User: The target is small ribosomal subunit protein bS6 from Cyanobacteriota.

Target sequence: MTTAYETMYILRPDIGEELTEQAIGKYQALLQEQGAENLEIQHRGKRRLAYEIRRFREGVYIQMNYHAAGKAVEVVERAMRISDEVIRYMTLKDPVVAAEAVAE

Starting minibinder: MLKEIIEALKEIAKEFNEEPSKELQREFQYYGNMYEDYIENHILSEEELKMVDIADKEFLKMIFKMLDWIDSQ

Predicted starting complex, target first:
Amino acid sequence: MTTAYETMYILRPDIGEELTEQAIGKYQALLQEQGAENLEIQHRGKRRLAYEIRRFREGVYIQMNYHAAGKAVEVVERAMRISDEVIRYMTLKDPVVAAEAVAE
Amino acid sequence: MLKEIIEALKEIAKEFNEEPSKELQREFQYYGNMYEDYIENHILSEEELKMVDIADKEFLKMIFKMLDWIDSQ
């Protein structure tokens, strides 16, 4: 049984496009290795942060939507937590269910 | 002091959810900068660490919601 998750994360803006793409690919591969299904990745762009984080005024916003067991979330979040390039991350459980309830 | 900053951000987030505006976005930025500055420059108590663990998640949600709102304008 799998659950819908939405992992949102922000990459530091100063690592360049190549390293940014490598980071995105790293977290995509981690989820795929953990058996994530229906993985969709949105590059939301380099945007101003709502407030400064670690002295950065901008960040690269990435959104991943996928279905997986909870272990996949633990693996990807641990990788993000120890990384240098991810300045913030979070995962929402069952975001589609909440959105459908409001939209119906 | 940390409690006051968190409460201000929560109230701004509540108002933004009811009626989004650039004014509320700027207010969120102002108190958000205070929030991060406090955390970076203070040794947090065990109680404050628990508050920050919860608050970081709530405020990151609002950051993404504000991004969605900007994209819809």

All structures and binding outcomes here are predictions, with no measured affinities behind them.

The first variant is K57->W/F59->T, in the binder's helix 3. How does it fare?

Reply: Neither original residue has assignable contacts, because the starting design has no reliable placement on the target. The variant is predicted to bind more weakly. It cannot be placed either, so contacts offer no explanation, and the start remains the running best.

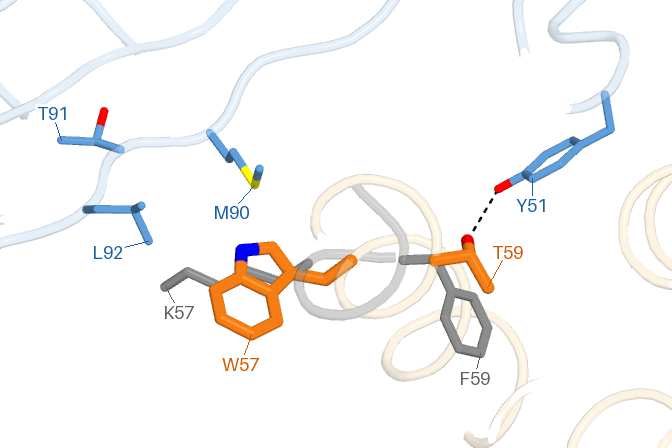
K57->W/F59->T with target Y51, M90, T91 and L92, showing old side chains in gray, new ones in orange and target residues in blue. These views use one predicted model apiece and draw its polar contacts as dashes; the discussion ignores those that don't recur across predictions.

User: What about F59->N alone?

Reply: F59 again has no defined partner. This variant scores above the start and becomes the running best. The binder now adopts a definite pose, with N59 lying against target Y51 and hydrogen bonding to it. A small amide can pair with a tyrosine in a way phenylalanine cannot, which probably helps position the helix.

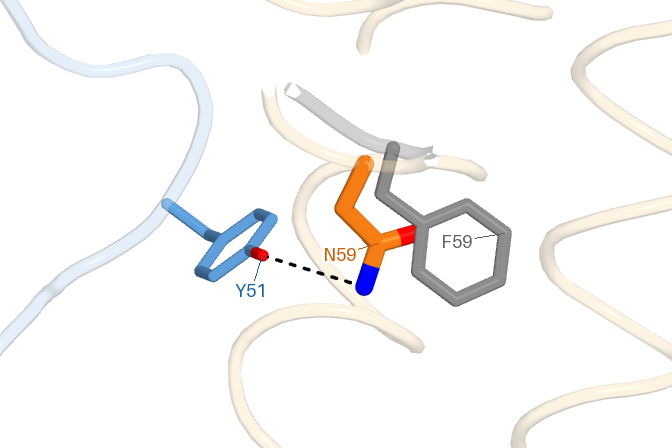
F59->N beside target Y51.

User: With N59 carried forward, what does K61->L do?

Reply: K61, in helix 3, rests against target M90. Leucine is predicted to diminish binding, and the pose becomes uncertain. Lysine may suit this spot because its carbon chain can touch methionine while its charged tip stays in water.

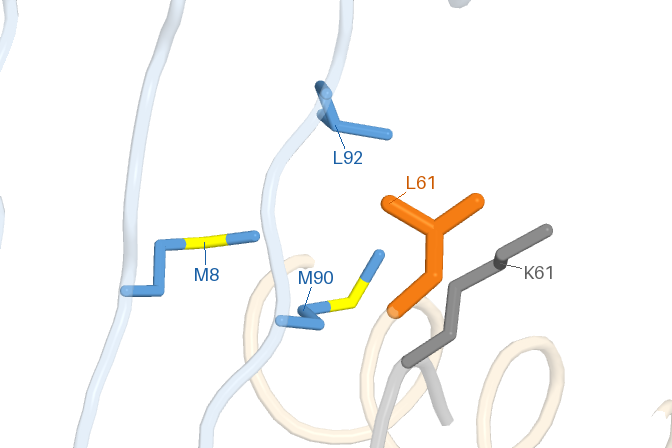
K61->L with target M8, M90 and L92.

User: And N33->F/N59->F?

Reply: N33, in helix 2, hydrogen bonds to the backbone of target E52, while N59 bonds to target Y51. The pair scores far below the running best, with no dependable pose. Phenylalanine can supply neither side-chain hydrogen bond, a likely cause, though the two losses cannot be separated here.

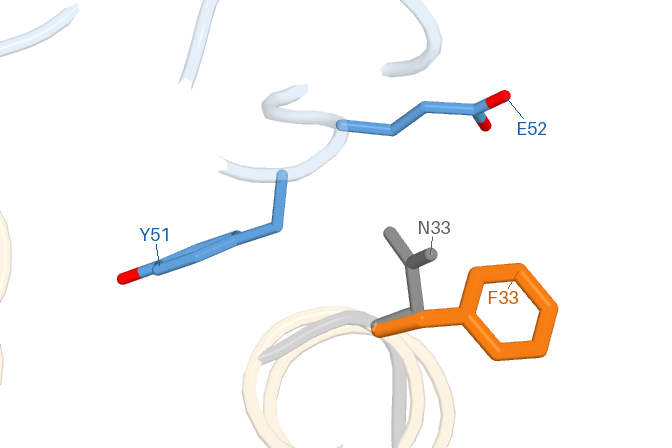
N33->F overlaid on the earlier design's pose, with target Y51 and E52.

User: How does E40->Y/L67->F compare?

Reply: E40 in helix 2 forms a salt bridge with target R55, and L67 in helix 3 nestles against target R44, R47 and Y61. The variant is predicted to bind more weakly, and its placement is unresolved. Either the missing charge or crowding by the new ring at 67 could be responsible.

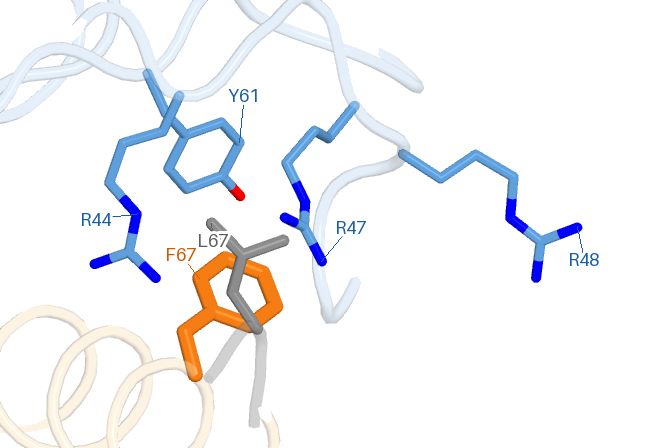
L67->F among target R44, R47, R48 and Y61.

User: What happens with N33->Y by itself?

Reply: This replaces the amide bonded to target E52's backbone. It scores below the running best and yields no trustworthy contacts. Tyrosine can hydrogen bond too, but its hydroxyl probably lies too far out to take over from asparagine.

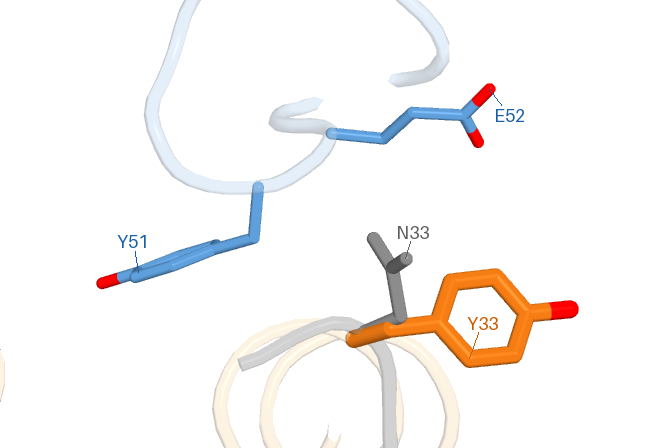
N33->Y near target Y51 and E52.

User: What does F64->M do?

Reply: F64, in helix 3, sits on a hydrophobic patch formed by target strand residues M8, I10 and Y61. Methionine is predicted to diminish binding sharply, leaving no clear pose. Being nonpolar seems insufficient here, and the patch may need the broad, rigid face of a ring.

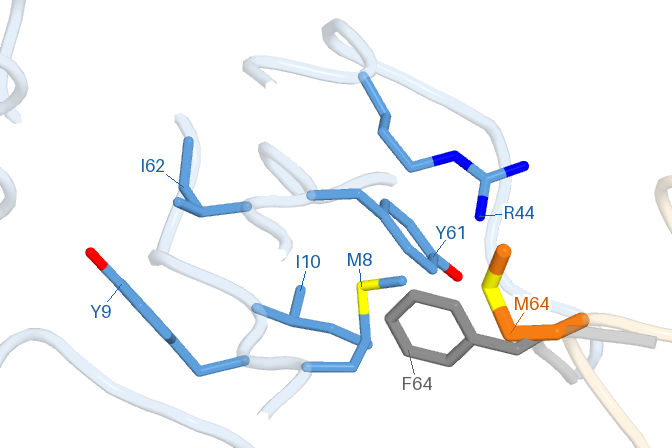
F64->M with target M8, Y9, I10, R44, Y61 and I62.

User: And D68->N, further along that helix?

Reply: D68 makes a salt bridge with target R44. The mutant is predicted to bind more weakly. N68 still reaches R44 through a hydrogen bond, while binder I63 gains contact with target A50 and binder L60 loses target I10. Since the two side chains are nearly the same shape, the charge is probably what matters.

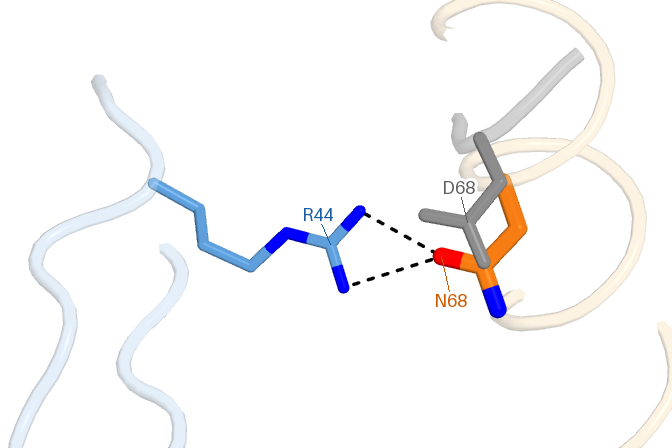
D68->N beside target R44.

User: How does N33->V fare?

Reply: N33 supplies the hydrogen bond to target E52's backbone. With valine, the design scores far below the running best and cannot be placed reliably. Valine is compact but has no polar group, suggesting that bulk alone does not explain the earlier results at 33 and that the bond itself counts.

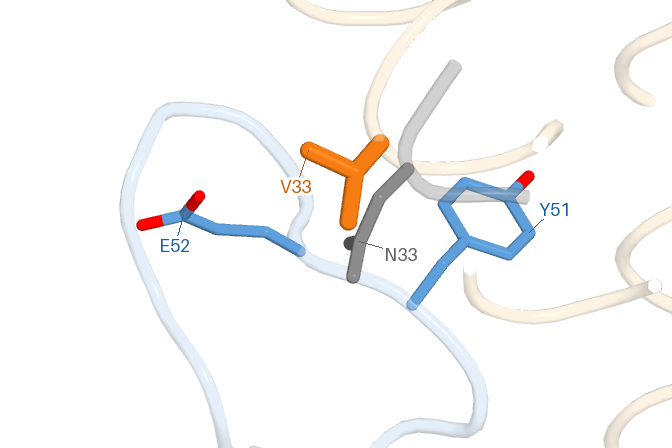
N33->V with target Y51 and E52.

User: What about E36->L/L60->K?

Reply: E36 in helix 2 touches target Y51 and I53 and forms a salt bridge with R88. L60 in helix 3 contacts target I10, R88, Y89 and M90. The variant is predicted to bind much more weakly, with no settled pose. It removes an acid and puts a positive charge on a largely nonpolar patch beside R88, and either could be costly.

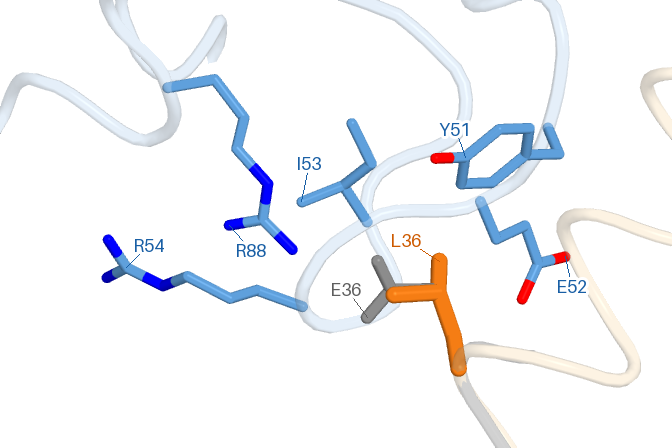
E36->L overlaid on the earlier design's pose, with target Y51, E52, I53, R54 and R88.

User: And D56->W?

Reply: D56, in helix 3, only grazes target R88. Tryptophan scores far below the running best, and the binding geometry becomes unclear. So light a contact hardly explains this, although an acid near arginine may be useful and a large indole may not fit.

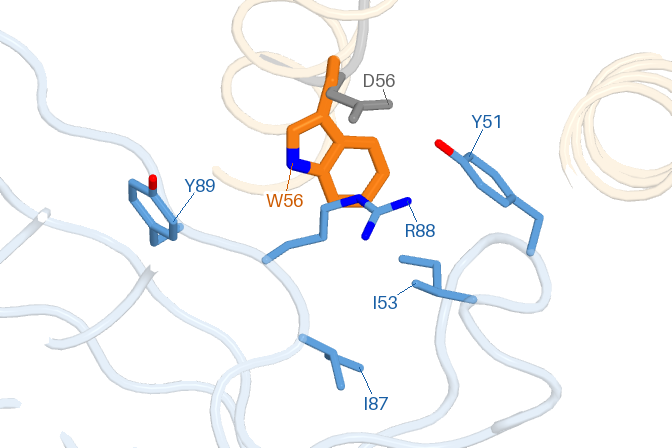
D56->W overlaid on the earlier design's pose, with target Y51, I53, I87, R88 and Y89.

User: What does K10->R/E18->A do in helix 1?

Reply: Neither residue touches the target consistently. The pair is predicted to boost binding, so both join N59 in the running best. R10 and A18 make no lasting contact either, so the interface does not explain the gain. An effect on the binder's own fold is possible, and neither mutation can be credited alone.

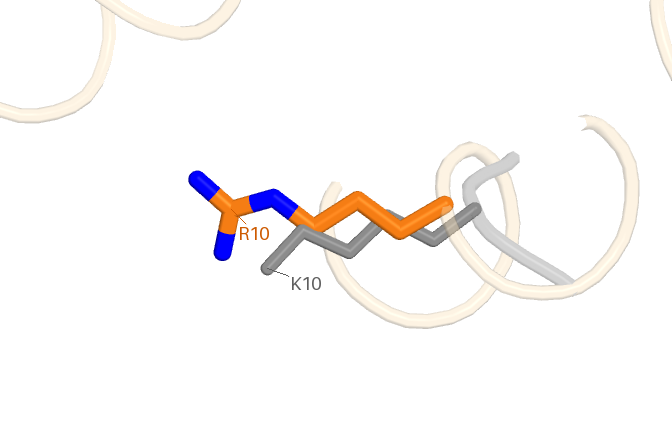
K10->R, with no target residue close enough to draw.

User: On that background, how does I63->M fare?

Reply: I63, in helix 3, lies against target Y51 and Y61. The variant is predicted to bind much more tightly and becomes the running best. M63 contacts target loop residues A50, Y51 and I53, while binder F64 trades target I10 for I62. The longer, unbranched side chain probably fits along the loop better than isoleucine does.

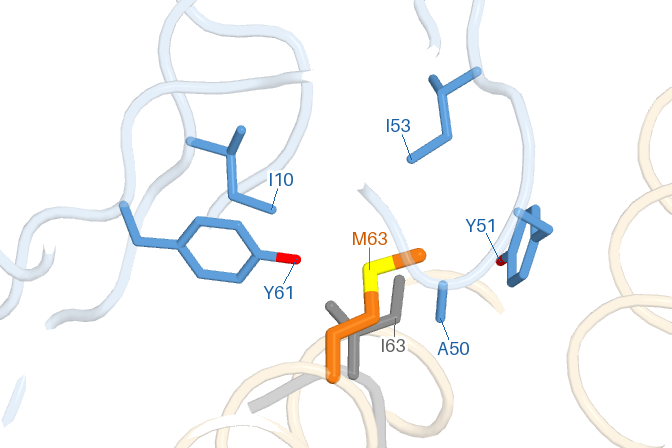
I63->M with target I10, A50, Y51, I53 and Y61.

User: Keeping M63, what about G32->L?

Reply: G32, in helix 2, just brushes target Y51. Leucine is predicted to diminish binding greatly, and no reliable pose emerges. Glycine's lack of a side chain may be what lets this helix approach the target loop.

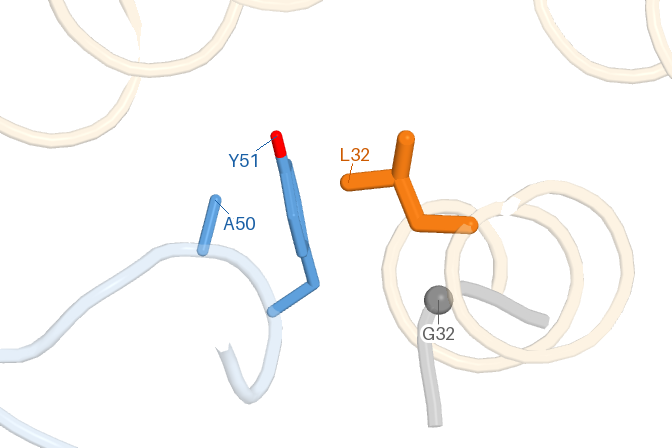
G32->L near target A50 and Y51.

User: How does D71->F compare?

Reply: D71, near the end of helix 3, forms salt bridges with target R44 and R47. This variant scores far below the running best, with its placement in doubt. Phenylalanine cannot balance those positive charges, which likely accounts for the drop.

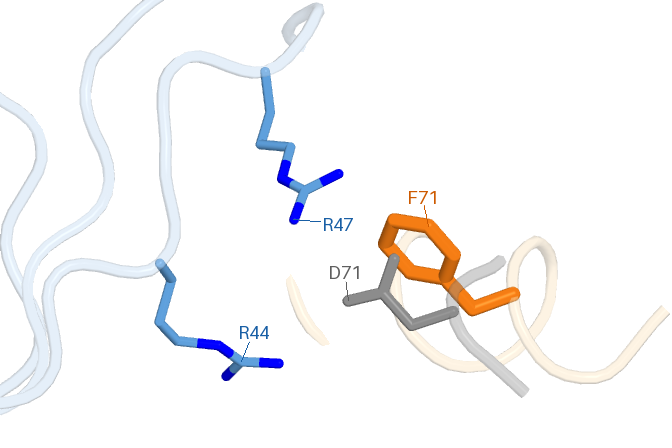
D71->F beside target R44 and R47.

User: And Q29->I/M63->V?

Reply: Q29 in helix 2 touches target A50, and M63 spans target A50, Y51 and I53. Together the mutations are predicted to diminish binding severely, leaving no dependable contacts. Valine may be too short to span the loop, but the mutation at 29 could also contribute.

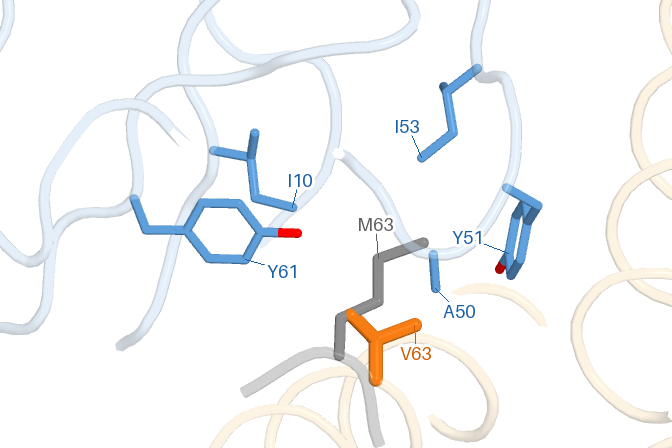
M63->V with target I10, A50, Y51, I53 and Y61.

User: What does M63->L do alone?

Reply: It replaces the same methionine against target A50, Y51 and I53. The design is predicted to bind far more weakly. L63 keeps A50 and Y51 but misses I53, as isoleucine does, supporting the idea that methionine's reach matters more than hydrophobicity alone.

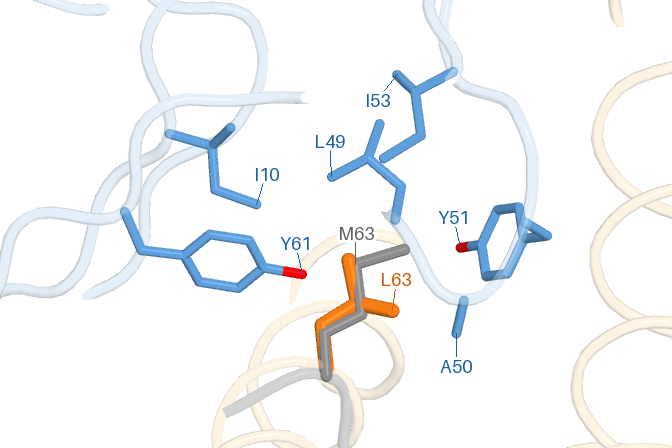
M63->L with target I10, L49, A50, Y51, I53 and Y61.

User: What about N33->I/K57->A?

Reply: N33 bonds to target E52's backbone, and K57 in helix 3 leans on target M90. The variant scores far below the running best and has no clear placement. Losing the amide fits the other results at 33, though shortening K57 may add to the cost.

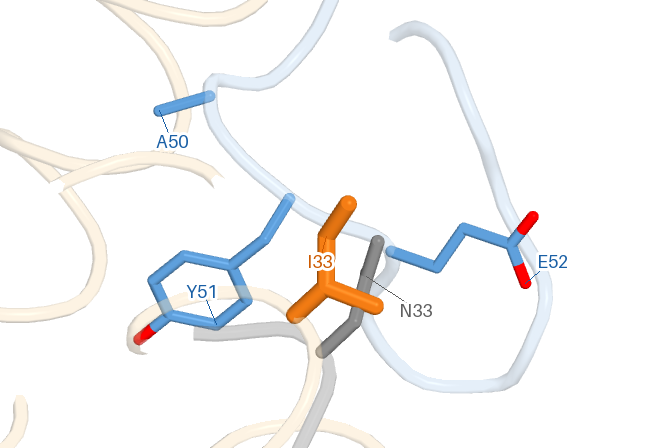
N33->I overlaid on the earlier design's pose, with target A50, Y51 and E52.

User: How does E36->W/D71->W fare?

Reply: E36 pairs with target R88 and touches Y51 and I53, while D71 pairs with target R44 and R47. The variant is predicted to bind much more weakly, and its pose is undetermined. Lost salt bridges and added bulk are both plausible causes, with each mutation's share unknown.

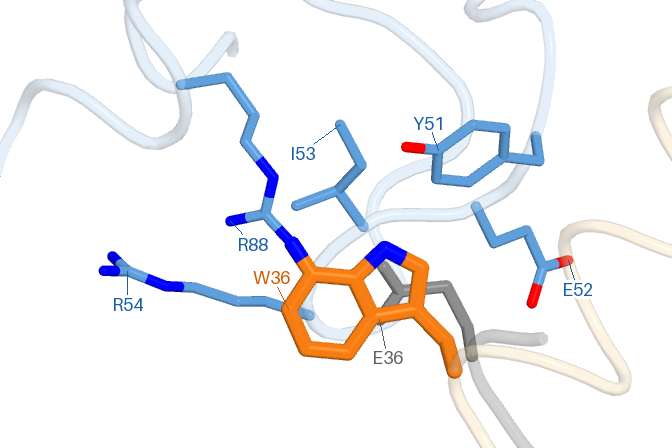
E36->W with target Y51, E52, I53, R54 and R88.

User: Which design is best overall?

Reply: The one carrying K10->R/E18->A/F59->N/I63->M, which is predicted to bind far more tightly than the start and has a confidently modelled interface.

Final sequence: MLKEIIEALREIAKEFNAEPSKELQREFQYYGNMYEDYIENHILSEEELKMVDIADKENLKMMFKMLDWIDSQ

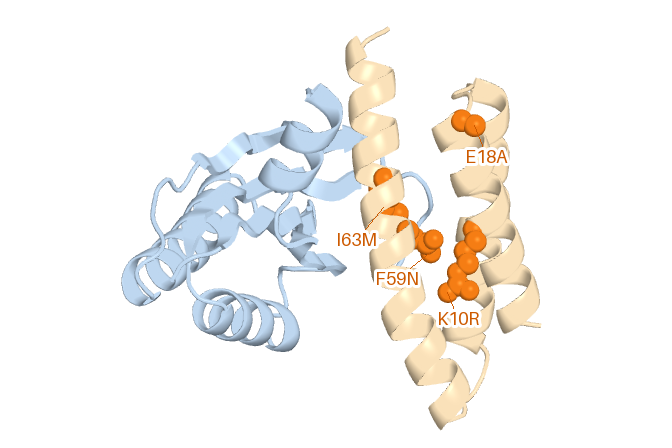
The final complex, with the target pale blue, the binder pale orange and side chains that differ from the start as orange spheres.

User: What does this target want from a binder?

Reply: The predictions favor a hydrophobic center on helix 3, flanked by acids. Binder L60 and the aromatic F64 cover the target's strands, L67 lies against target Y61, R44 and R47, and a long, flexible methionine at 63 reaches target A50, Y51 and I53.

The acids meet the target's arginines: in the final model, binder E36 and D56 pair with R88, D68 with R44, and D71 with R44 and R47. The target loop favors small amides, with binder N33 bonding to the E52 backbone and N59 to Y51. Binder F28, Q29 and Y35 also line that loop, though none is varied alone.

The predictions argue against neutralizing those acids, adding bulk at 32 or 56, putting aromatic or branched nonpolar residues at 33, swapping K61 for leucine, removing the ring at 64, or using a shorter, branched side chain at 63.